The starting design was a helical minibinder of 94 residues, modelled against an anti-sigma factor antagonist from Micromonosporaceae.

Starting design: GEAEYRAAARALTRELIEAPDAEVADVVDRLNPVFAPHLRGVDVDPDDEKFDGELDILIGIFERVAAQSPDVSPETRRNLAELREFRAERRAAR

Target: MTEQPATSLDRDDGTVTVRLHGEVDVLTVDEVRMALAEAIRSRPASVVVDLADLTFIDSTGLGAIVFGFQRAREADIAFALARPPAGIHRLLVLSGVLEVIKLSA

Folding the sequences together gives this model.
Amino acid sequence: MTEQPATSLDRDDGTVTVRLHGEVDVLTVDEVRMALAEAIRSRPASVVVDLADLTFIDSTGLGAIVFGFQRAREADIAFALARPPAGIHRLLVLSGVLEVIKLSA
Amino acid sequence: GEAEYRAAARALTRELIEAPDAEVADVVDRLNPVFAPHLRGVDVDPDDEKFDGELDILIGIFERVAAQSPDVSPETRRNLAELREFRAERRAAR
């Protein structure tokens, strides 16, 4: 059985949720980029990046999320992050990501 | 070079996730000497927007830590200036 992928996509009522799982780093970040591109290409009303199952992310992964946000903004698609674990939330604050990308309830 | 730069950046990010708020400036100051020499060895295509996005994240971290903590080391402030200069050089080279 293959390992669980770093991303999964769920679609519901105009929202695509991209769930990140485990560690996002140079080994897995291309899967994250592809998932975000796929979500945006389907032209939903919104994309939500769900961070609840994320245990680690580095600057490579954060950069990929910001890049996806910029692509969504260019396509007039709403884009938000959801449910960061405490350490990940700390990193999002320190990096300034939450000044540009909303944290969804 | 690039591999060493990325390893240092990963270490910084992991320690920031794990550190209490009061220790954030100390984390940055401790990792600063490991991080800065490897930046100058990075040879990445000036048109690589993914690398630039990563670099912008690191710059933002240093900027916020320096703004919150007046006691960050002079070395940390110098390395922030070097990161910003390196980023500007890449933008100009496009």
């Amino acid at each position: 059985m293959t390992e669980q992928p770093a991303t999964s996509l769920d679609r519901d009522d105009g929202t695509v949720t991209v769930r990140l799982h485990g560690e996002v780093d140079v080994l897995t970040v291309d899967e994250v980029r592809m998932a975000l591109a796929e979500a945006i290409r389907s032209r939903p009303a919104s994309v939500v990046v769900d961070l609840a199952d994320l245990t680690f992310i580095d600057s490579t992964g954060l950069g990929a999320i910001v890049f996806g946000f910029q692509r969504a903004r260019e396509a007039d698609i709403a884009f938000a992050l959801a449910r960061p674990p405490a350490g990940i939330h700390r990193l999002l604050v320190l990096s300034g990501v939450l000044e540009v990308i909303k944290l969804s309830a | 070079g690039e591999a060493e730069y990325r390893a240092a950046a990963r270490a910084l990010t992991r320690e920031l996730i794990e550190a209490p708020d009061a220790e954030v400036a100390d984390v940055v100051d401790r990792l600063n000497p490991v991080f800065a020499p490897h930046l100058r060895g990075v040879d990445v295509d000036p048109d690589d927007e993914k690398f630039d996005g990563e670099l912008d994240i690191l710059i933002g971290i240093f900027e916020r830590v320096a703004a919150q903590s007046p006691d960050v080391s002079p070395e940390t402030r110098r390395n922030l200036a070097e990161l910003r200069e390196f980023r500007a050089e890449r933008r100009a080279a496009r």

All the structures and effects on binding described here were computed by prediction, and none was measured in a laboratory.

The binder sat on the target mainly through its first and third helices. On helix 1, R10 formed salt bridges with target E23 and D25, and R14 with E23, while I17 lay in a hydrophobic patch made by target F56, G87, I88 and L91. On helix 3, E54, I57 and L58 gathered around target S59, and R64 reached past target L94, S95 and G96 to pair with E99. Each variant below changed the binder, starting from the template, meaning the best design up to that point.

R14V, on helix 1, decreased predicted affinity. The arginine had both paired with target E23 and rested against F56, and with valine there the binder could not be placed reliably. A short, uncharged side chain probably could not serve a site where an acid lies beside an aromatic ring.

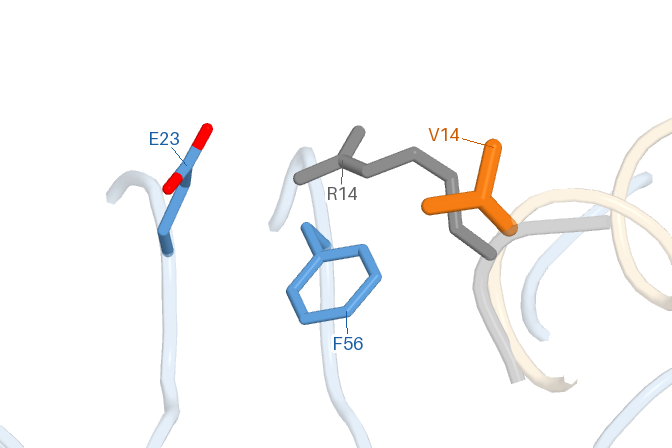
R14V beside target E23 and F56, with the old side chain in gray, the new one in orange and the target's residues in blue. Throughout, dashed lines are the polar contacts of just the one model drawn; the discussion ignores those that don't recur across predictions.

R14V/E54L/L58Q was predicted to bind far more weakly than the template. Besides removing the same arginine, it replaced two helix 3 residues: E54, which had lain against target S59 and T60, and L58, which had touched S59. The modelled complex was again uncertain. The drop exceeded that of R14V alone, suggesting a further cost on helix 3 that could not be assigned to either change.

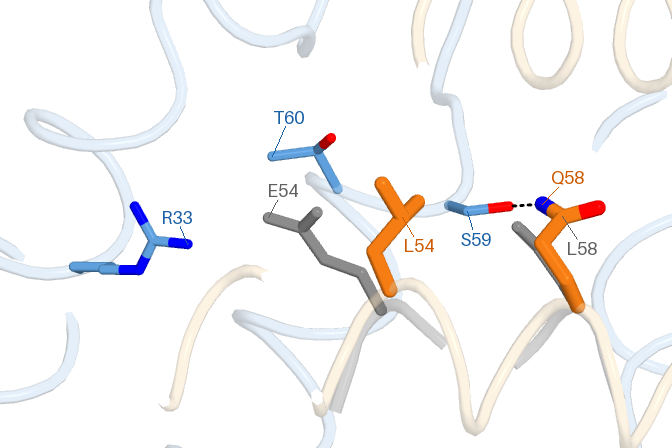
E54L and L58Q near target R33, S59 and T60.

K50E was predicted to be neutral. The lysine, on helix 3, had placed a positive charge close to target R33. Glutamate turned that encounter into a salt bridge, and binder E54 gained a hydrogen bond to target S59. Charge pairs near water often repay little more than the cost of desolvating them, which may explain the lack of benefit.

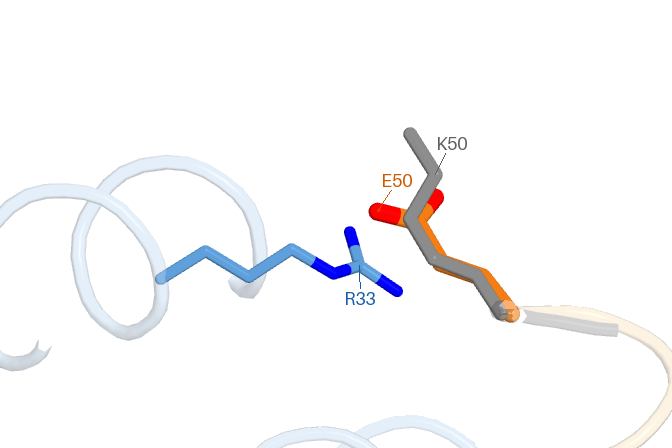
K50E next to target R33.

S69G left predicted affinity about the same. This loop position made no lasting contact with the target as either serine or glycine. Elsewhere, binder L16 and V24 lost their contacts with target L91 and L94, respectively, at no evident cost.

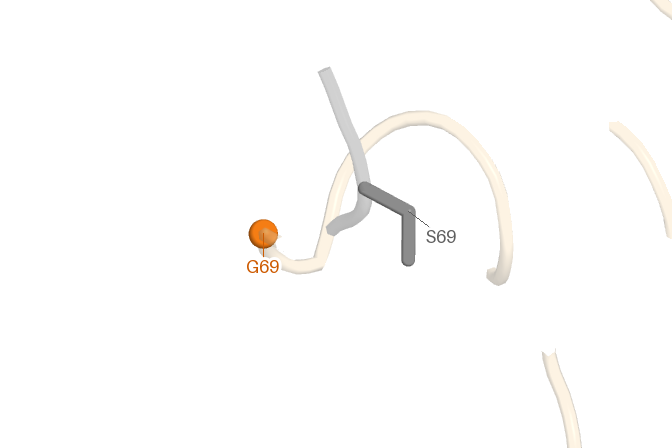
S69G, with no target residue close enough to be drawn.

L58H came out level with the template in the prediction. Histidine kept the leucine's contact with target S59 and added a hydrogen bond to it. Binder I61 also met target L94, while the L16 and V24 contacts dropped away. Position 58 therefore appeared to tolerate a polar side chain.

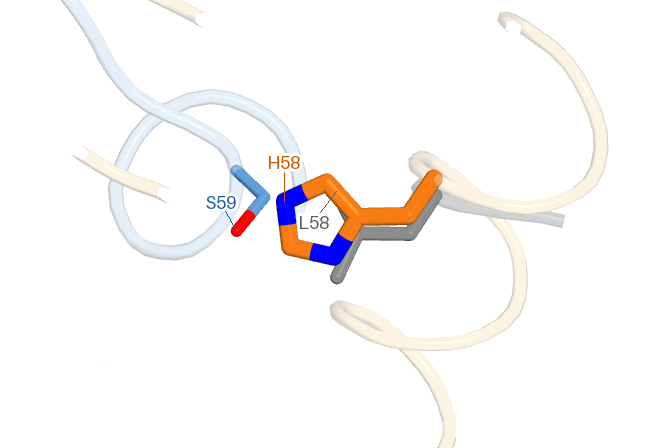
L58H beside target S59.

R14L was expected to be a weaker binder. Leucine is longer than valine and better suited to a helix, yet it too left the binding arrangement uncertain. Hydrophobic bulk near target F56 apparently could not make up for the loss of positive charge near E23.

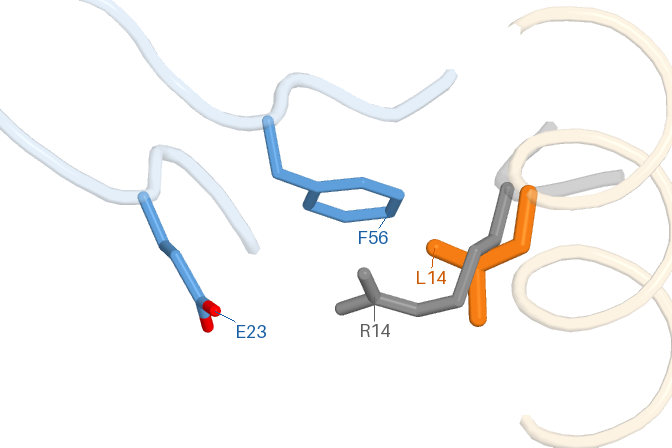
R14L with target E23 and F56.

I17L made no appreciable difference to predicted binding. Leucine touched the same target residues as isoleucine, namely F56, G87, I88 and L91, and binder E54 gained a hydrogen bond to target S59. The patch seemed indifferent to where a side chain of this size branched.

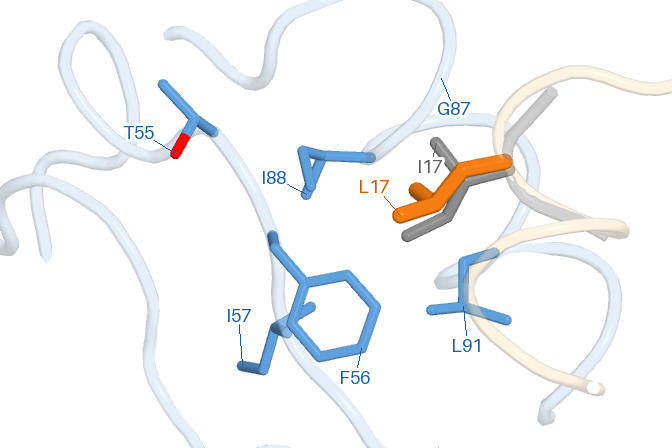
I17L among target F56, G87, I88 and L91.

K50L was neutral in the prediction. Leucine stayed against target R33 without the like charge, binder E49 gained a contact with target F67, and binder E54 hydrogen-bonded to target S59. With positive, negative and nonpolar residues all faring alike, position 50 seemed to contribute little.

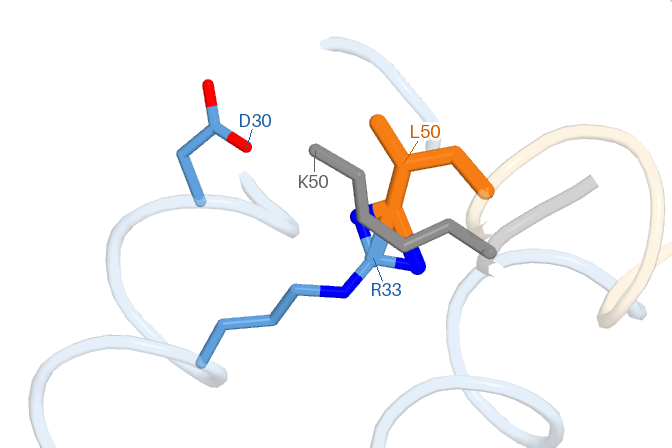
K50L near target D30 and R33.

With R6T, predicted affinity decreased. The arginine on helix 1 had donated a hydrogen bond to target T60, whereas threonine made no steady contact. The other shifts, at binder L16, V24 and I61, matched those in the neutral L58H variant, so lost reach or threonine's poorer fit to a helix was the likelier cause.

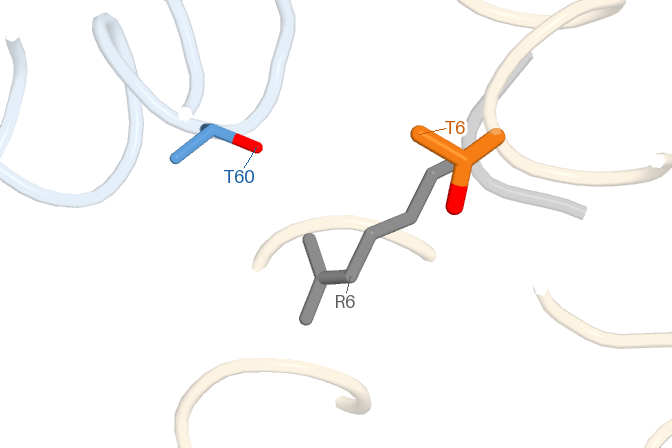
R6T and target T60.

I17M was predicted to bind more tightly, and it became the template. Methionine met the same target residues, F56, G87, I88 and L91. Binder E54 gained its hydrogen bond to target S59, and binder L16 and V24 lost their contacts, but these shifts had also occurred in neutral variants. The contacts thus did not explain the gain, although a flexible, unbranched chain may have fitted the patch more closely than isoleucine or leucine.

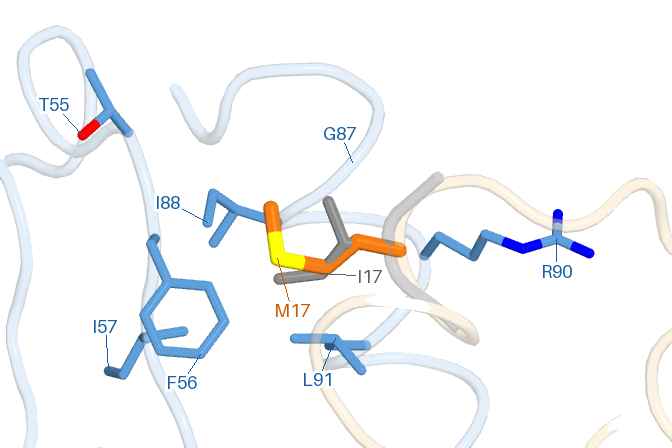
I17M among target F56, G87, I88, R90 and L91.

A19E, made on the I17M template, was predicted to be strongly deleterious. The alanine sat in the loop after helix 1, where its backbone hydrogen-bonded to target R90, and with glutamate no dependable complex emerged. An acid near an arginine looks attractive, but the existing bond used the main chain, and the larger, charged residue may have disturbed the loop that presented it.

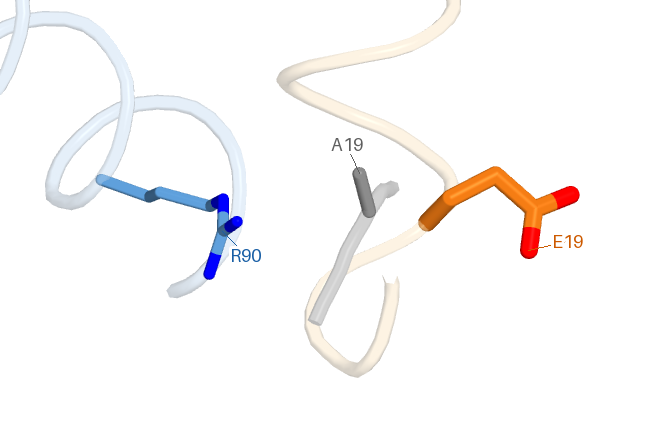
A19E beside target R90.

L58N/G60S/R84Q came out far ahead in the prediction, and all three changes joined I17M in the template. On helix 3, N58 exchanged the leucine's nonpolar contact with target S59 for a hydrogen bond. G60 had only grazed target L94 and S95, whereas serine hydrogen-bonded to the S95 backbone. Position 84, on helix 4, had no regular contact before or after.

The surrounding interface shifted too. Binder E49 gained a salt bridge with target R33 and a contact with F67, and binder T13 moved from target D58 to F56. Binder M17 lost target I88, and binder E54 lost its hydrogen bond to target S59. Small polar residues satisfying the target's polar groups offered a plausible explanation, but no single change could be given the credit.

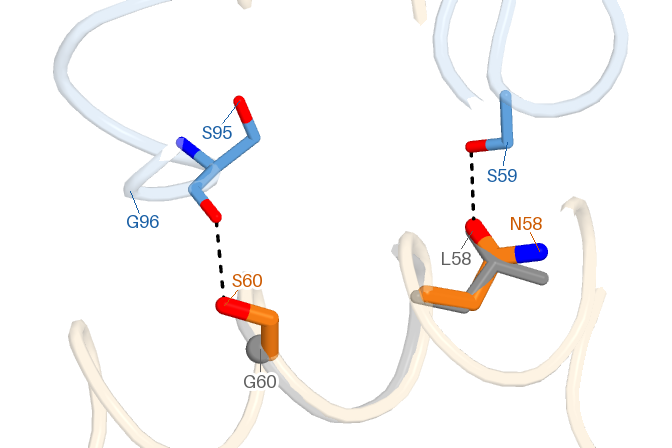
G60S and L58N with target S59, S95 and G96.

L39V sharply decreased predicted affinity. Neither residue at this helix 2 position engaged the target. Binder T13 returned from target F56 to D58, binder M17 regained target I88, and binder R64 settled against target E99, small shifts that did not account for so large a loss. The shorter, branched valine may have unsettled the binder's own fold.

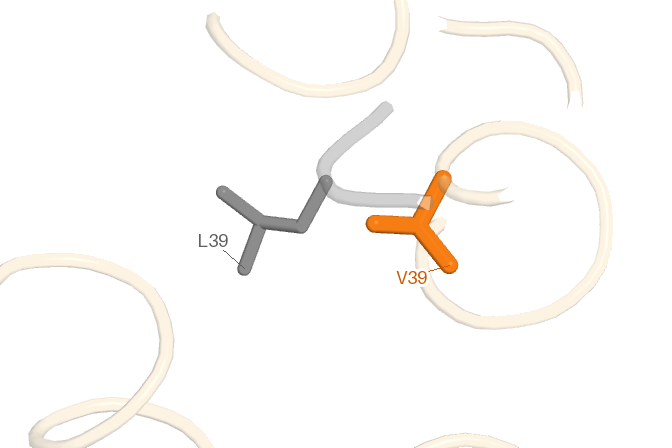
L39V, with no target residue near enough to show.

R10M/N58Q/R64Y was expected to be a much weaker binder, and its position on the target was unresolved. In the template, R10 had paired with target E23 and D25, and N58 had bonded to target S59. Binder R64 had paired with target E99 while donating hydrogen bonds to the backbone of V93 and L94. Losing charged anchors on both helices was a likely cause, though the three effects could not be separated.

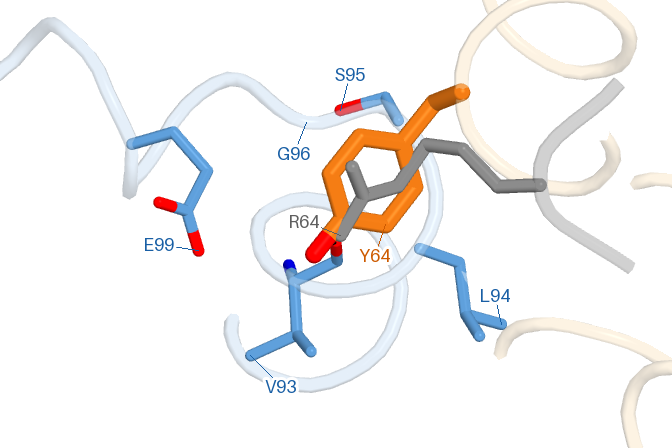
R64Y beside target V93, L94, S95, G96 and E99.

P33A was predicted to be beneficial and was carried into the template. Neither proline nor alanine at this helix 2 position made steady contact with the target, so the interface offered no explanation. Proline lacks the backbone NH that helical hydrogen bonding needs, and alanine may have steadied the helix.

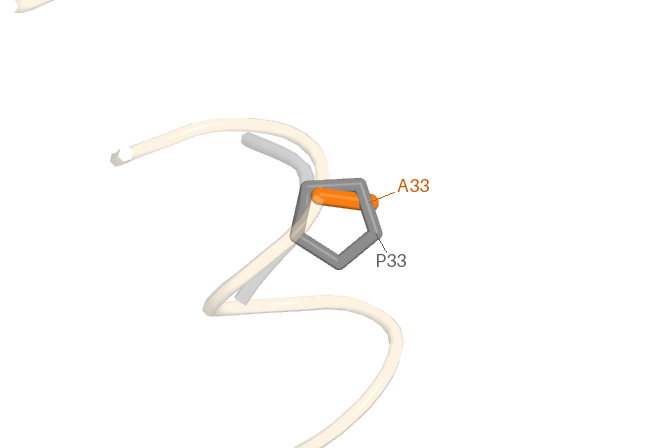
P33A, with no target residue in drawing range.

R10Y/R14L/R64K came out behind in the prediction. Y10 kept contact with target F56 and hydrogen-bonded to E23, but lost the salt bridges to E23 and D25. L14 retained only target F56, which binder M17 no longer touched. K64 preserved the salt bridge to target E99 but not the hydrogen bonds to the V93 and L94 backbone. Each replacement did only part of an arginine's work, and any of them could have contributed.

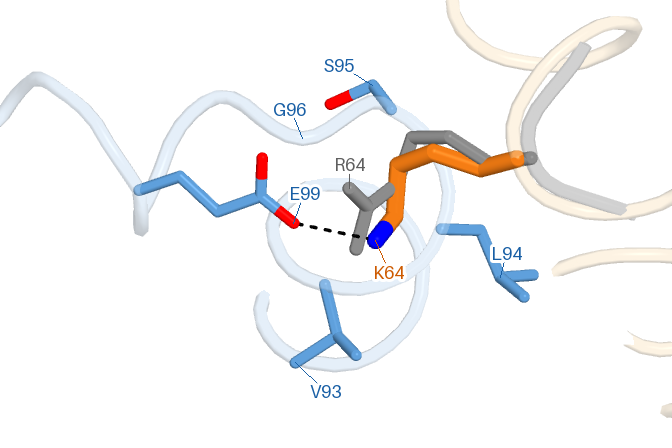
R64K beside target V93, L94, S95, G96 and E99.

S60F was predicted to bind more weakly. Phenylalanine gave up the serine's hydrogen bond to the backbone of target S95 and, despite its size, only brushed L94 and S95. This suggested that the site favored a small hydrogen-bond donor over hydrophobic bulk.

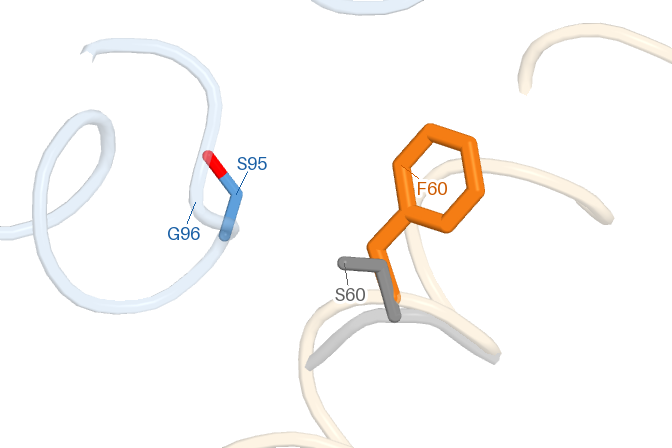
S60F near target S95 and G96.

R14K left predicted affinity essentially unchanged, and the template kept its arginine. Lysine still lay against target F56 but formed no steady salt bridge with E23. Set beside the valine and leucine results, this suggested that a long, positive side chain mattered more here than one particular ion pair.

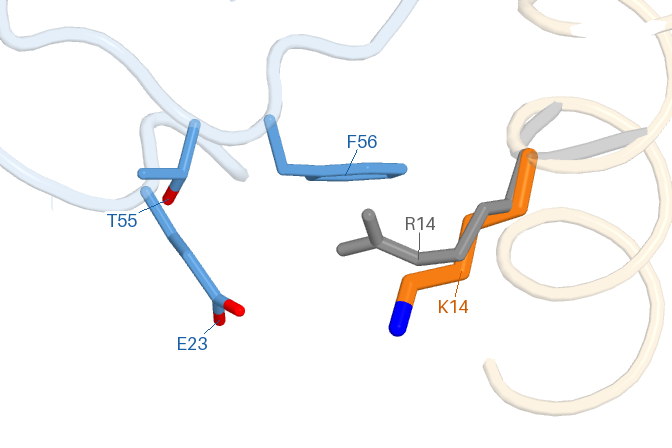
R14K with target E23, T55 and F56.

The best design overall was I17M/P33A/L58N/G60S/R84Q. It had a confidently modelled interface and was predicted to bind far more tightly than the starting design.

Final design: GEAEYRAAARALTRELMEAPDAEVADVVDRLNAVFAPHLRGVDVDPDDEKFDGELDINISIFERVAAQSPDVSPETRRNLAELQEFRAERRAAR

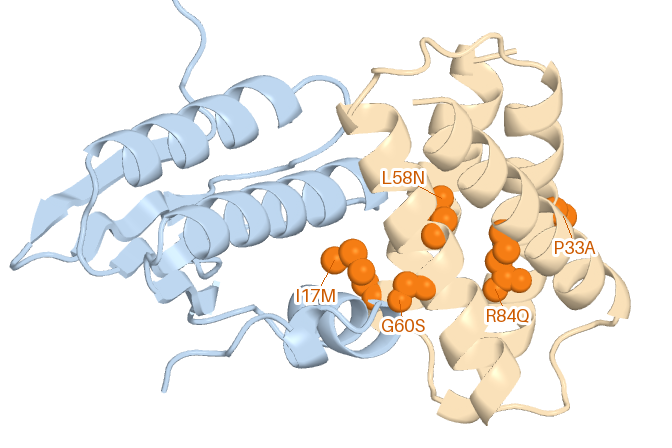
The whole final complex, with the target in pale blue, the binder in pale orange and the side chains that differ from the start as orange spheres.

Against this target, the predictions favor a binder that combines a hydrophobic contact with positively charged anchors. On helix 1, that means arginine at 10 facing target E23 and D25, arginine or lysine at 14 beside target F56, and arginine over threonine at 6. At 17, methionine is preferred to isoleucine or leucine for the patch around target F56, G87 and L91. On helix 3, the favored design has nonpolar I57 and I61, small polar residues at 58 and 60 bonding to target S59 and the S95 backbone, and arginine at 64 reaching both target E99 and the nearby backbone. The preferences at 10 and 64, and for asparagine at 58, rest on combined changes, while position 50 appears permissive.

The predictions disfavor aliphatic residues at binder position 14, a bulky ring at 60, and glutamate at 19, where the loop backbone meets target R90. They also respond to positions outside the interface, favoring alanine over proline at 33 and leucine over valine at 39, in each case the residue better suited to a helix.